# Nanobody design review: RQC P-site tRNA stabilizing factor

The target was the RQC P-site tRNA stabilizing factor from Oscillospiraceae.

Target sequence: MRLDKYLKVSRIIKRRTVANEVCDAGKAVVNGKVARASYDVKVGDVVELNFESRSVKFRVDKVVETIRKEDVSSMYTPL

Starting nanobody, numbered sequentially rather than by an antibody scheme: QVQLQESGGGLVQAGGSLRLSCTTSGRNSSIYYISWFRQAPGEEREFVGAITVLFGITEYADSVKGRFTISRDNAKNTFYLQMNSLKTEDTAVYYCAADPASSGGYYDGYDYWGQGTQVTVSS

Backbone model:
């Protein structure tokens, strides 16, 4: 699954176009390497999103194309 | 059940600033987005911006980018819309909306809305 799609499906980012822009602006780091929006996300990946004043970090726990709204928080663990 | 209450609307001169608040209440811990919308008389409701609750990632409509900022109070269930460099075109009723996990299913919409707060920008 593409990183931009994963960010949207997991509701970490609301809109896929914004997720795409974040990744392709070089703000997404996966396992220590800058990742593009097309990066193929895997369970166990550690993702960091770097913004000007702050960063967020999480581990990927589940990669699915569709998920029930109540189960979305099972897709990741905040670090 | 999620309840939303906006406050902080009022009259402000063009170029001025105003901060709106959206206070959330209820026993739903899985709100994914808090979003701001606005509606001017005779117009359709317009997306202003959103914040993802867990990580605080923000998005804005092009018409407000660089002028409006969404933030949250970590100690309270309160979200803010800071509006700077206000224009007469920003005059509208402003609403906050929530998309909580308790609504279930696969639907990606807003189930809960506040009653709105009026913002009037005079020239």
């Amino acid at each position: 699954m593409r990183l931009d799609k994963y960010l949207k499906v997991s509701r970490i980012i609301k809109r896929r176009t914004v997720a795409n822009e974040v990744c392709d602006a070089g703000k997404a780091v996966v396992n220590g390497k800058v990742a593009r929006a097309s990066y193929d996300v895997k369970v166990g990946d550690v993702v960091e999103l770097n913004f000007e004043s702050r960063s967020v970090k999480f581990r990927v726990d589940k990669v699915v194309e569709t998920i029930r709204k109540e189960d979305v928080s099972s897709m990741y663990t905040p670090l | 059940q999620v309840q939303l209450q906006e406050s902080g609307g009022g009259l402000v001169q063009a170029g001025g600033s105003l901060r709106l608040s959206c206070t959330t209440s209820g026993r739903n811990s899985s709100i994914y987005y808090i979003s701001w919308f606005r509606q001017a008389p005779g117009e359709e409701r317009e997306f202003v911006g959103a914040i993802t609750v867990l990580f605080g990632i923000t998005e804005y409509a092009d018409s407000v980018k660089g002028r409006f900022t969404i933030s949250r109070d970590n100690a309270k269930n309160t979200f803010y819309l800071q509006m700077n460099s206000l224009k007469t075109e920003d005059t509208a009723v402003y609403y906050c909306a929530a998309d909580p996990a308790s609504s279930g299913g696969y639907y990606d919409g807003y189930d809960y809305w506040g009653q709105g707060t009026q913002v009037t920008v005079s020239s």

Every structure and every effect on binding below was computed, and none was measured.

## Step 1: Y33F and S103P

In the binder, Y33 of CDR1 lay against target R11 and K14, and S103 of CDR3 hydrogen-bonded to target K69. With both substituted, the variant was predicted to bind better than the start and became the reference, the best design so far. F33 kept both contacts, P103 had no lasting partner, and binder F55 gained contact with target Y76. Neither lost hydroxyl seemed necessary, though the gain could not be assigned to either substitution.

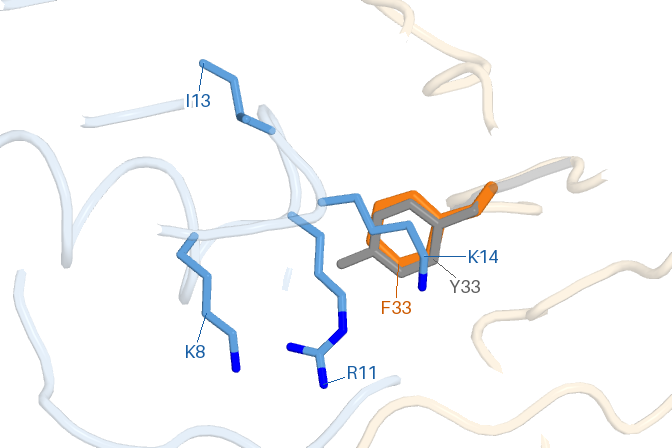
Y33F, with the old side chain in gray, the new one in orange, and target K8, R11, I13 and K14 in blue. Dashes in these pictures mark polar contacts in a single prediction; the text counts only contacts that most of the models share.

## Step 2: A50Q and F55K

In CDR2, A50 touched target K14, while F55 sat among target I12, V56, Y76 and P78 and made a backbone hydrogen bond to target R54. Predicted binding was greatly reduced, and the reference stood. The variant could not be placed reliably on the target. Lysine probably suited that hydrophobic patch poorly, but the larger glutamine may also have crowded target K14.

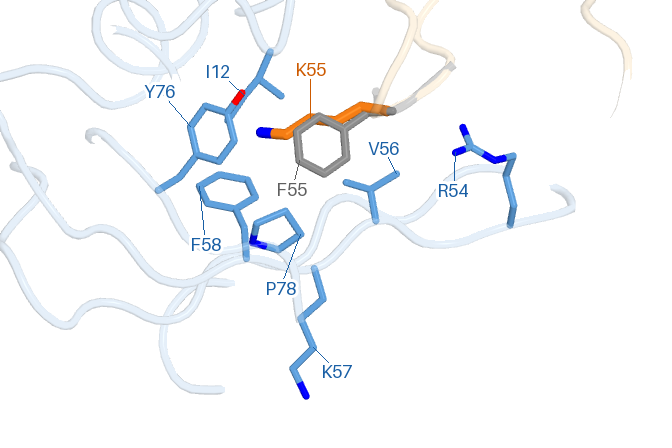
F55K overlaid on the reference pose, with target I12, R54, V56, Y76 and P78.

## Step 3: T52W and Y107W

T52 in CDR2 only grazed the target loop from R11 to K14, and Y107 in CDR3 brushed target R11. The double tryptophan variant was a far poorer predicted binder and was dropped. No dependable pose emerged, so contacts could not explain the loss. One or both rings may have lacked room, since light contact need not mean free space.

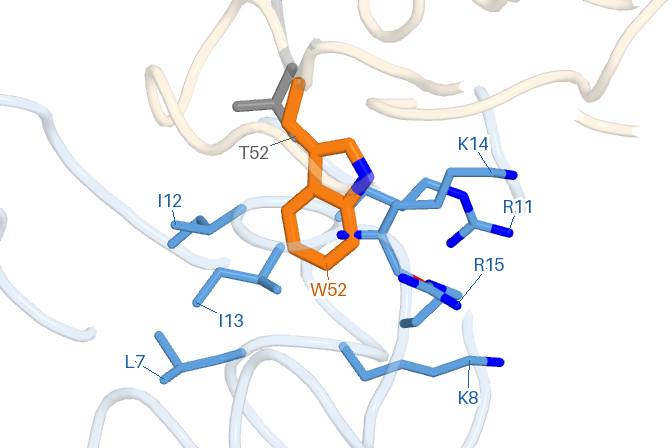
T52W overlaid on the reference pose, beside target R11, I12, I13 and K14.

## Step 4: F33E

The ring of binder F33 rested on target R11 and K14. With glutamate there, the design was predicted to bind much worse, and F33 stayed. E33 still touched K14 but lost R11 and formed a salt bridge with neither. Arginine and lysine carry long hydrocarbon stems, and these apparently favored an aromatic surface over an opposite charge at this position.

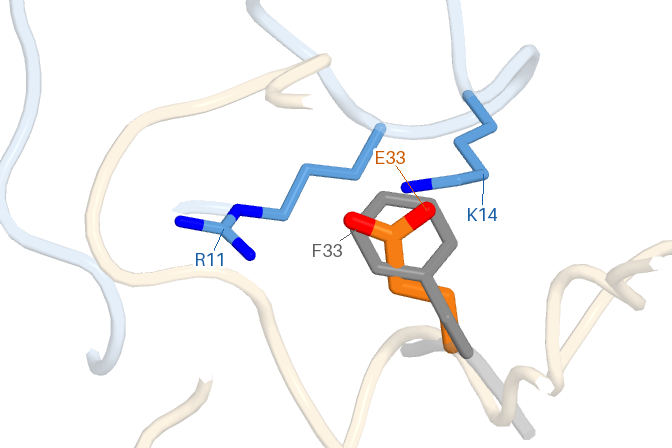
F33E beside target R11 and K14.

## Step 5: E59S

E59 in CDR2 hydrogen-bonded to the backbone of target K14 and R15, lay against both residues and target V18, and formed a salt bridge with R15. Serine sharply reduced predicted binding and was not kept. The complex had no trustworthy pose, but a short, neutral side chain presumably could not replace glutamate's reach and charge.

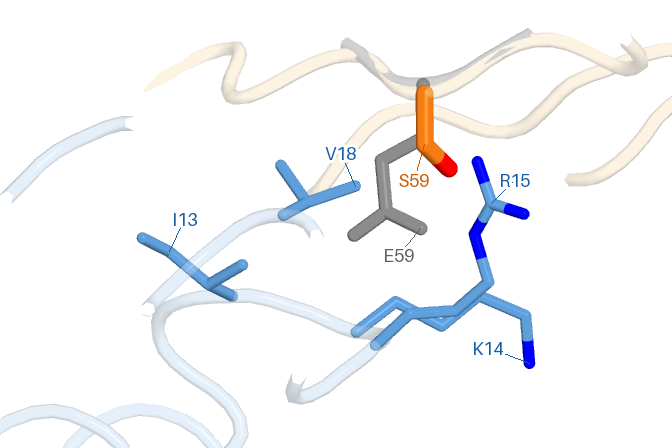
E59S overlaid on the reference pose, with target I13, K14, R15 and V18.

## Step 6: S29T and Y107Q

S29 in CDR1 had no regular contact with the target, and binder Y107 only skimmed target R11. This pair improved predicted binding and was carried into the new reference. T29 likewise had no partner, while Q107 lightly touched target R11 and K69. Elsewhere, binder F33 gained contact with target I13, and binder D99 and D108 formed salt bridges with target R11 and K8, respectively. The benefit may therefore have been indirect, through a better-seated CDR3, although neither substitution was tested alone.

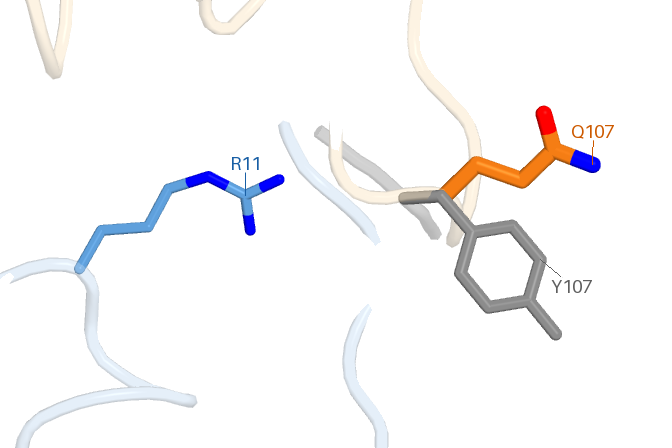
Y107Q beside target R11.

## Step 7: V53G and G105S

V53 in CDR2 made no lasting target contact, whereas G105 in CDR3 shared a backbone-to-backbone hydrogen bond with target K69. The variant was predicted to bind far worse, and both substitutions were discarded. S105 kept that bond and also leaned on K69, while another backbone bond to K69 passed from binder P100 to Q107. These contacts did not explain the loss. Glycine may have loosened CDR2, or serine may have strained CDR3.

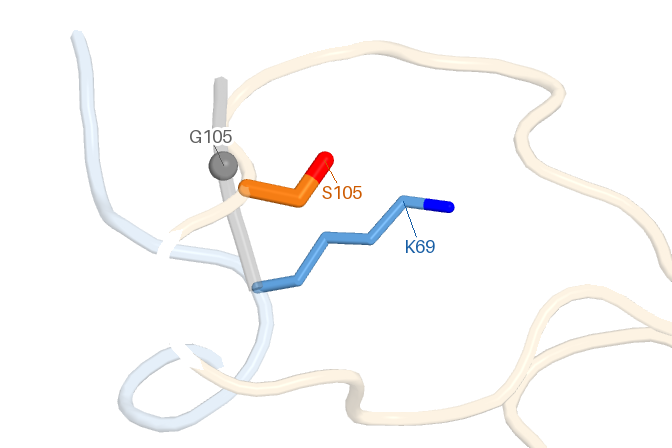
G105S beside target K69.

## Step 8: T52L

In the reference, binder T52 rested against target I12. Leucine gave a much poorer predicted binder and was set aside. L52 still touched I12, but several other contacts disappeared: binder I57 with target I13, binder Y60 with target R15, and binder G105 with target K69. A larger, wholly nonpolar side chain probably fitted badly against this loop and disturbed the wider interface.

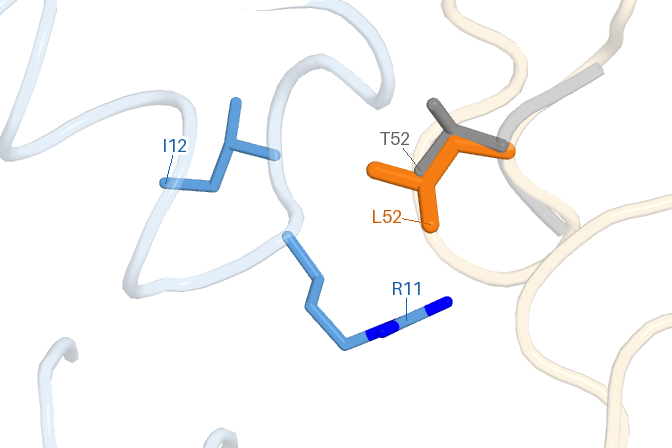
T52L with target R11 and I12.

## Step 9: T52W

Binder T52, still against target I12, was replaced by tryptophan, this time alone. Predicted binding was severely reduced, leaving the reference in place. W52 only grazed target I12 and I13, binder I57 lost target I13, and binder E59 lost its hold on target K14. The ring seemed to push its neighbors off the loop. T52W was thus enough to account for step 3, leaving the effect of Y107W unknown.

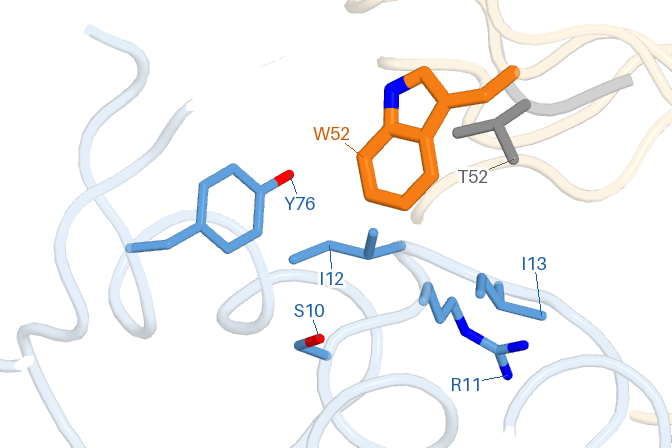
T52W with target S10, R11, I12, I13 and Y76.

## Step 10: F33E and G104I

Binder F33 covered target R11, I13 and K14, while G104 in CDR3 lay loosely by target K69 and E70. The combination was predicted to bind much worse and was not retained. The nanobody adopted a different pose, with E33 forming a salt bridge to target K14 and I104 lying on target I12, V56, F58 and Y76, largely the patch that binder F55 had occupied. F33E alone had already been very costly, so the part played by isoleucine was uncertain.

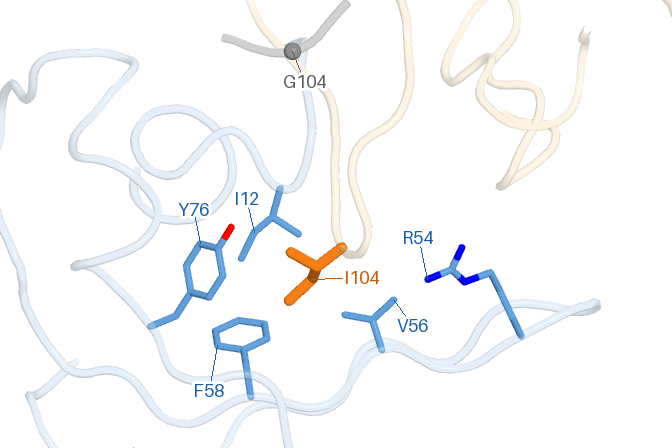
G104I, with the reference overlaid on the variant's pose, near target I12, V56, F58 and Y76.

## Step 11: L54V

L54 in CDR2 leaned on target Y76. Predicted binding was essentially unchanged, and the reference kept leucine. The shorter V54 only brushed target Y76 and P78, while contacts elsewhere were both gained and lost. Close packing by this side chain appeared to matter little.

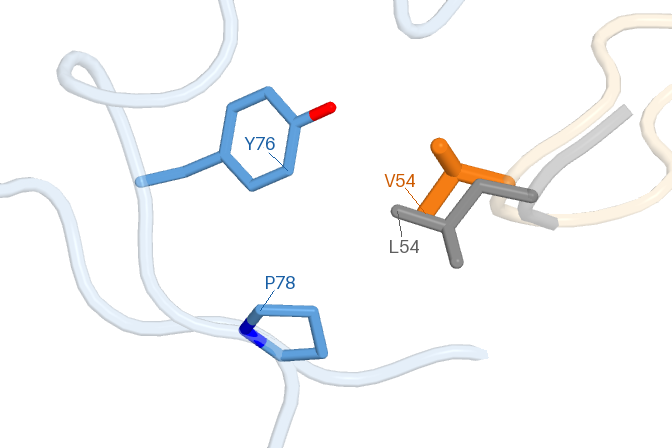
L54V beside target Y76 and P78.

## Step 12: F33L and E59D

Binder F33 lay on target R11, I13 and K14. Binder E59 bonded to the backbone of target K14 and R15, paired with the charge of R15 and touched target V18. Substituting both produced a far poorer predicted binder, which was dropped. It had no reliable pose. Hydrophobicity and charge were conserved, so the flat ring, the length of glutamate, or both probably mattered.

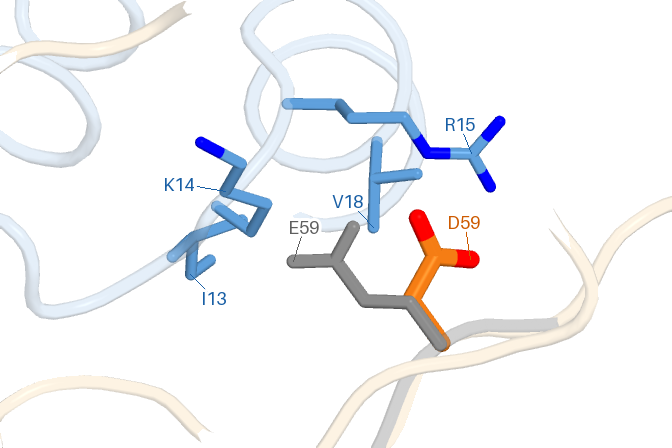
E59D overlaid on the reference pose, with target I13, K14, R15 and V18.

## Step 13: G105R

Binder G105 met target K69 through a hydrogen bond between their backbones. With arginine, the nanobody was predicted to bind far worse, so glycine remained. The pose shifted and R105 found no steady partner. Binder Y106 came away from target I67 and R68, and binder D108 lost its salt bridge with target K8. A long, positive side chain was plausibly unwelcome near target R68 and K69.

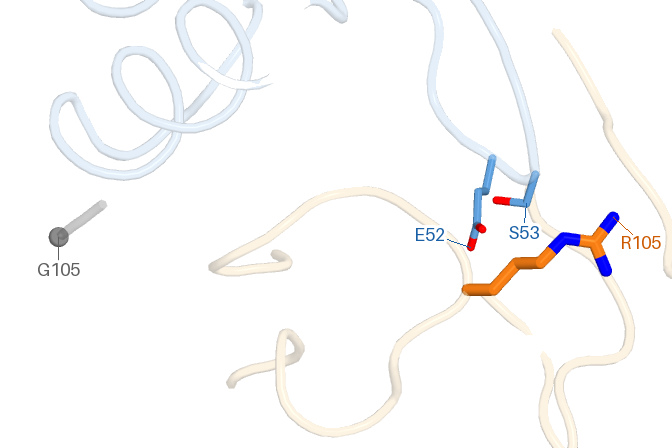
G105R, with the reference overlaid on the variant's pose, near target E52 and S53.

## Step 14: Y32T and F55R

Y32 in CDR1 lay against target R11, K69 and V72 and hydrogen-bonded to the K69 backbone. Binder F55 covered target I12, V56, Y76 and P78, with a backbone bond to target R54. Predicted binding was heavily reduced, and neither substitution was kept. No convincing pose was obtained. As in step 2, a positive charge had replaced a ring on a hydrophobic patch, but removing the tyrosine could equally have been responsible.

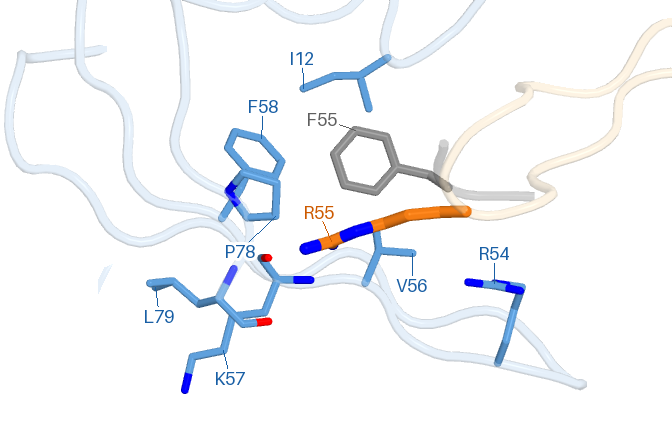
F55R overlaid on the reference pose, with target I12, R54, V56, F58 and P78.

## Step 15: F33Y and G104A

Binder F33 contacted target R11, I13 and K14, and binder G104 skimmed target K69 and E70. The variant was predicted to bind worse, and the reference held. Y33 kept R11 and K14 but lost I13, while A104 made only glancing contact with target R68 and E70. Together with step 1, this suggested a preference for phenylalanine over tyrosine, although both comparisons included a second substitution.

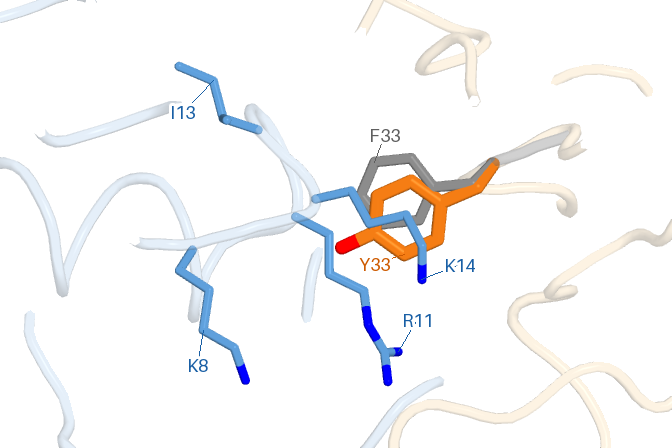
F33Y with target K8, R11, I13 and K14.

## Step 16: T52N

Binder T52 touched target I12 without hydrogen-bonding to it in the reference. Asparagine made a better predicted binder, which became the reference. N52 hydrogen-bonded to the backbone of target R11 and I12. Binder E59 gained contact with target I13, and binder D99 settled against target R11 and added a salt bridge with target K14. Asparagine is close to leucine in size, so the contrast with step 8 probably came from its amide, which could pair with the loop's exposed backbone.

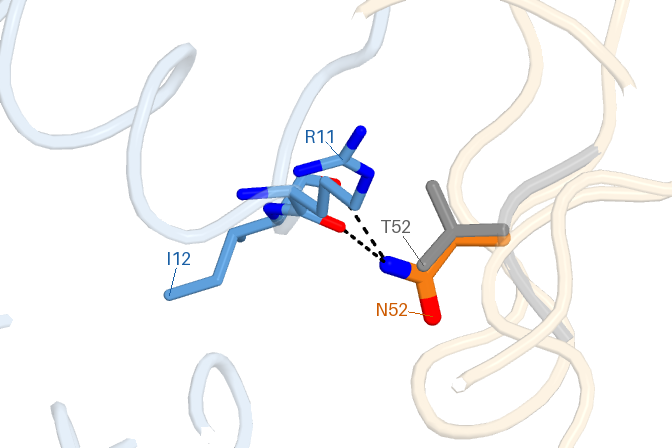
T52N beside target R11 and I12.

## Step 17: P103H and Q107S

In CDR3, P103 grazed target E70, and Q107 hydrogen-bonded through its backbone to target R11. Predicted binding stayed about the same, and the pair was not adopted. H103 lightly touched target K69 and E70, S107 kept the bond to R11, and binder A101 gained a backbone bond with target E70. Neither position seemed to rely much on side-chain contacts.

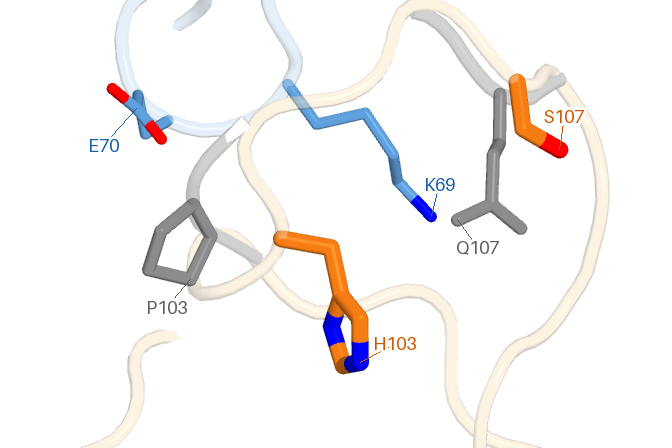
Q107S and P103H with target K69 and E70.

## Step 18: G105A and Q107P

Binder G105 and Q107 made backbone hydrogen bonds to target K69 and R11, respectively. The variant was predicted to bind about as well as the reference, which was retained. P107 preserved the bond to R11, while A105 exchanged its hydrogen bond for packing against K69. Glycine was therefore not indispensable at position 105, at least alongside P107, perhaps because a methyl group needs little room.

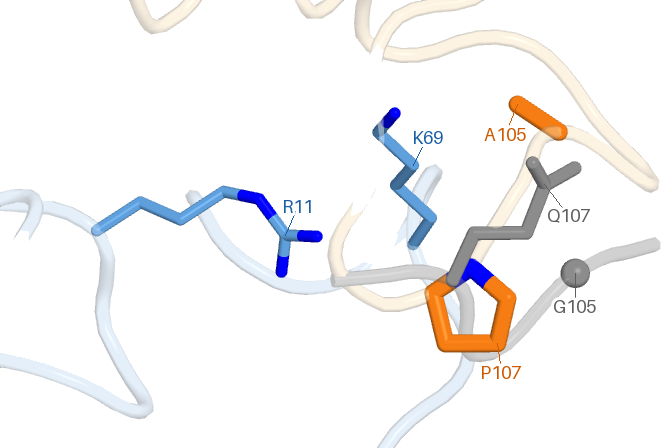
Q107P and G105A with target R11 and K69.

## The best design and what the target favored

The best design came from step 16. It carried S29T, Y33F, T52N, S103P and Y107Q, had a confidently modelled interface, and was predicted to bind far better than the start.

Final sequence: QVQLQESGGGLVQAGGSLRLSCTTSGRNTSIYFISWFRQAPGEEREFVGAINVLFGITEYADSVKGRFTISRDNAKNTFYLQMNSLKTEDTAVYYCAADPASPGGYQDGYDYWGQGTQVTVSS

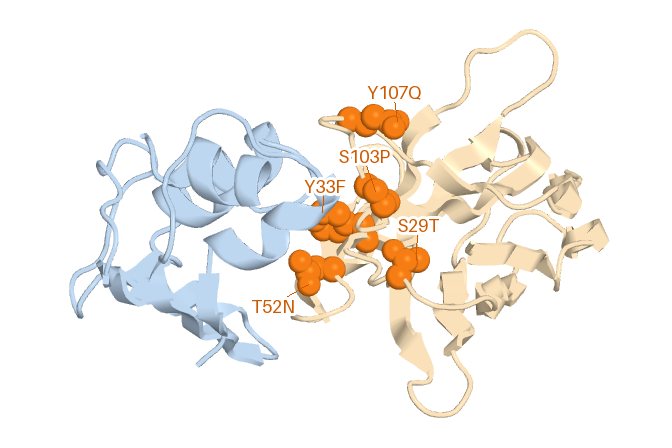
The final complex, with the target in pale blue, the binder in pale orange and the side chains that differ from the start as orange spheres.

The predictions favored a close fit to the target loop from R11 to R15. On the binder, that meant an aromatic ring at 33, probably best as phenylalanine, a compact polar side chain at 52, preferably asparagine, and glutamate at 59 to reach the loop's backbone. Single substitutions showed the sensitivity of all three positions.

Binder F55 covered the target's hydrophobic patch of I12, V56, Y76 and P78, and binder Y32 spanned target R11, K69 and V72. Both rings appeared worth keeping, though each was changed only in a pair. In CDR3, the predictions favored a small residue at 105. Binder Y106 lay on target I67 and R68, and binder D99, D108 and D111 together paired with target K8, R11, K14 and K69, but these four binder residues were never varied. Binder positions 54, 103 and 107 tolerated some change.

The predictions disfavored leucine or tryptophan at binder position 52, glutamate at 33, a shortened side chain at 59, arginine at 105 and, less certainly, a positive charge at 55.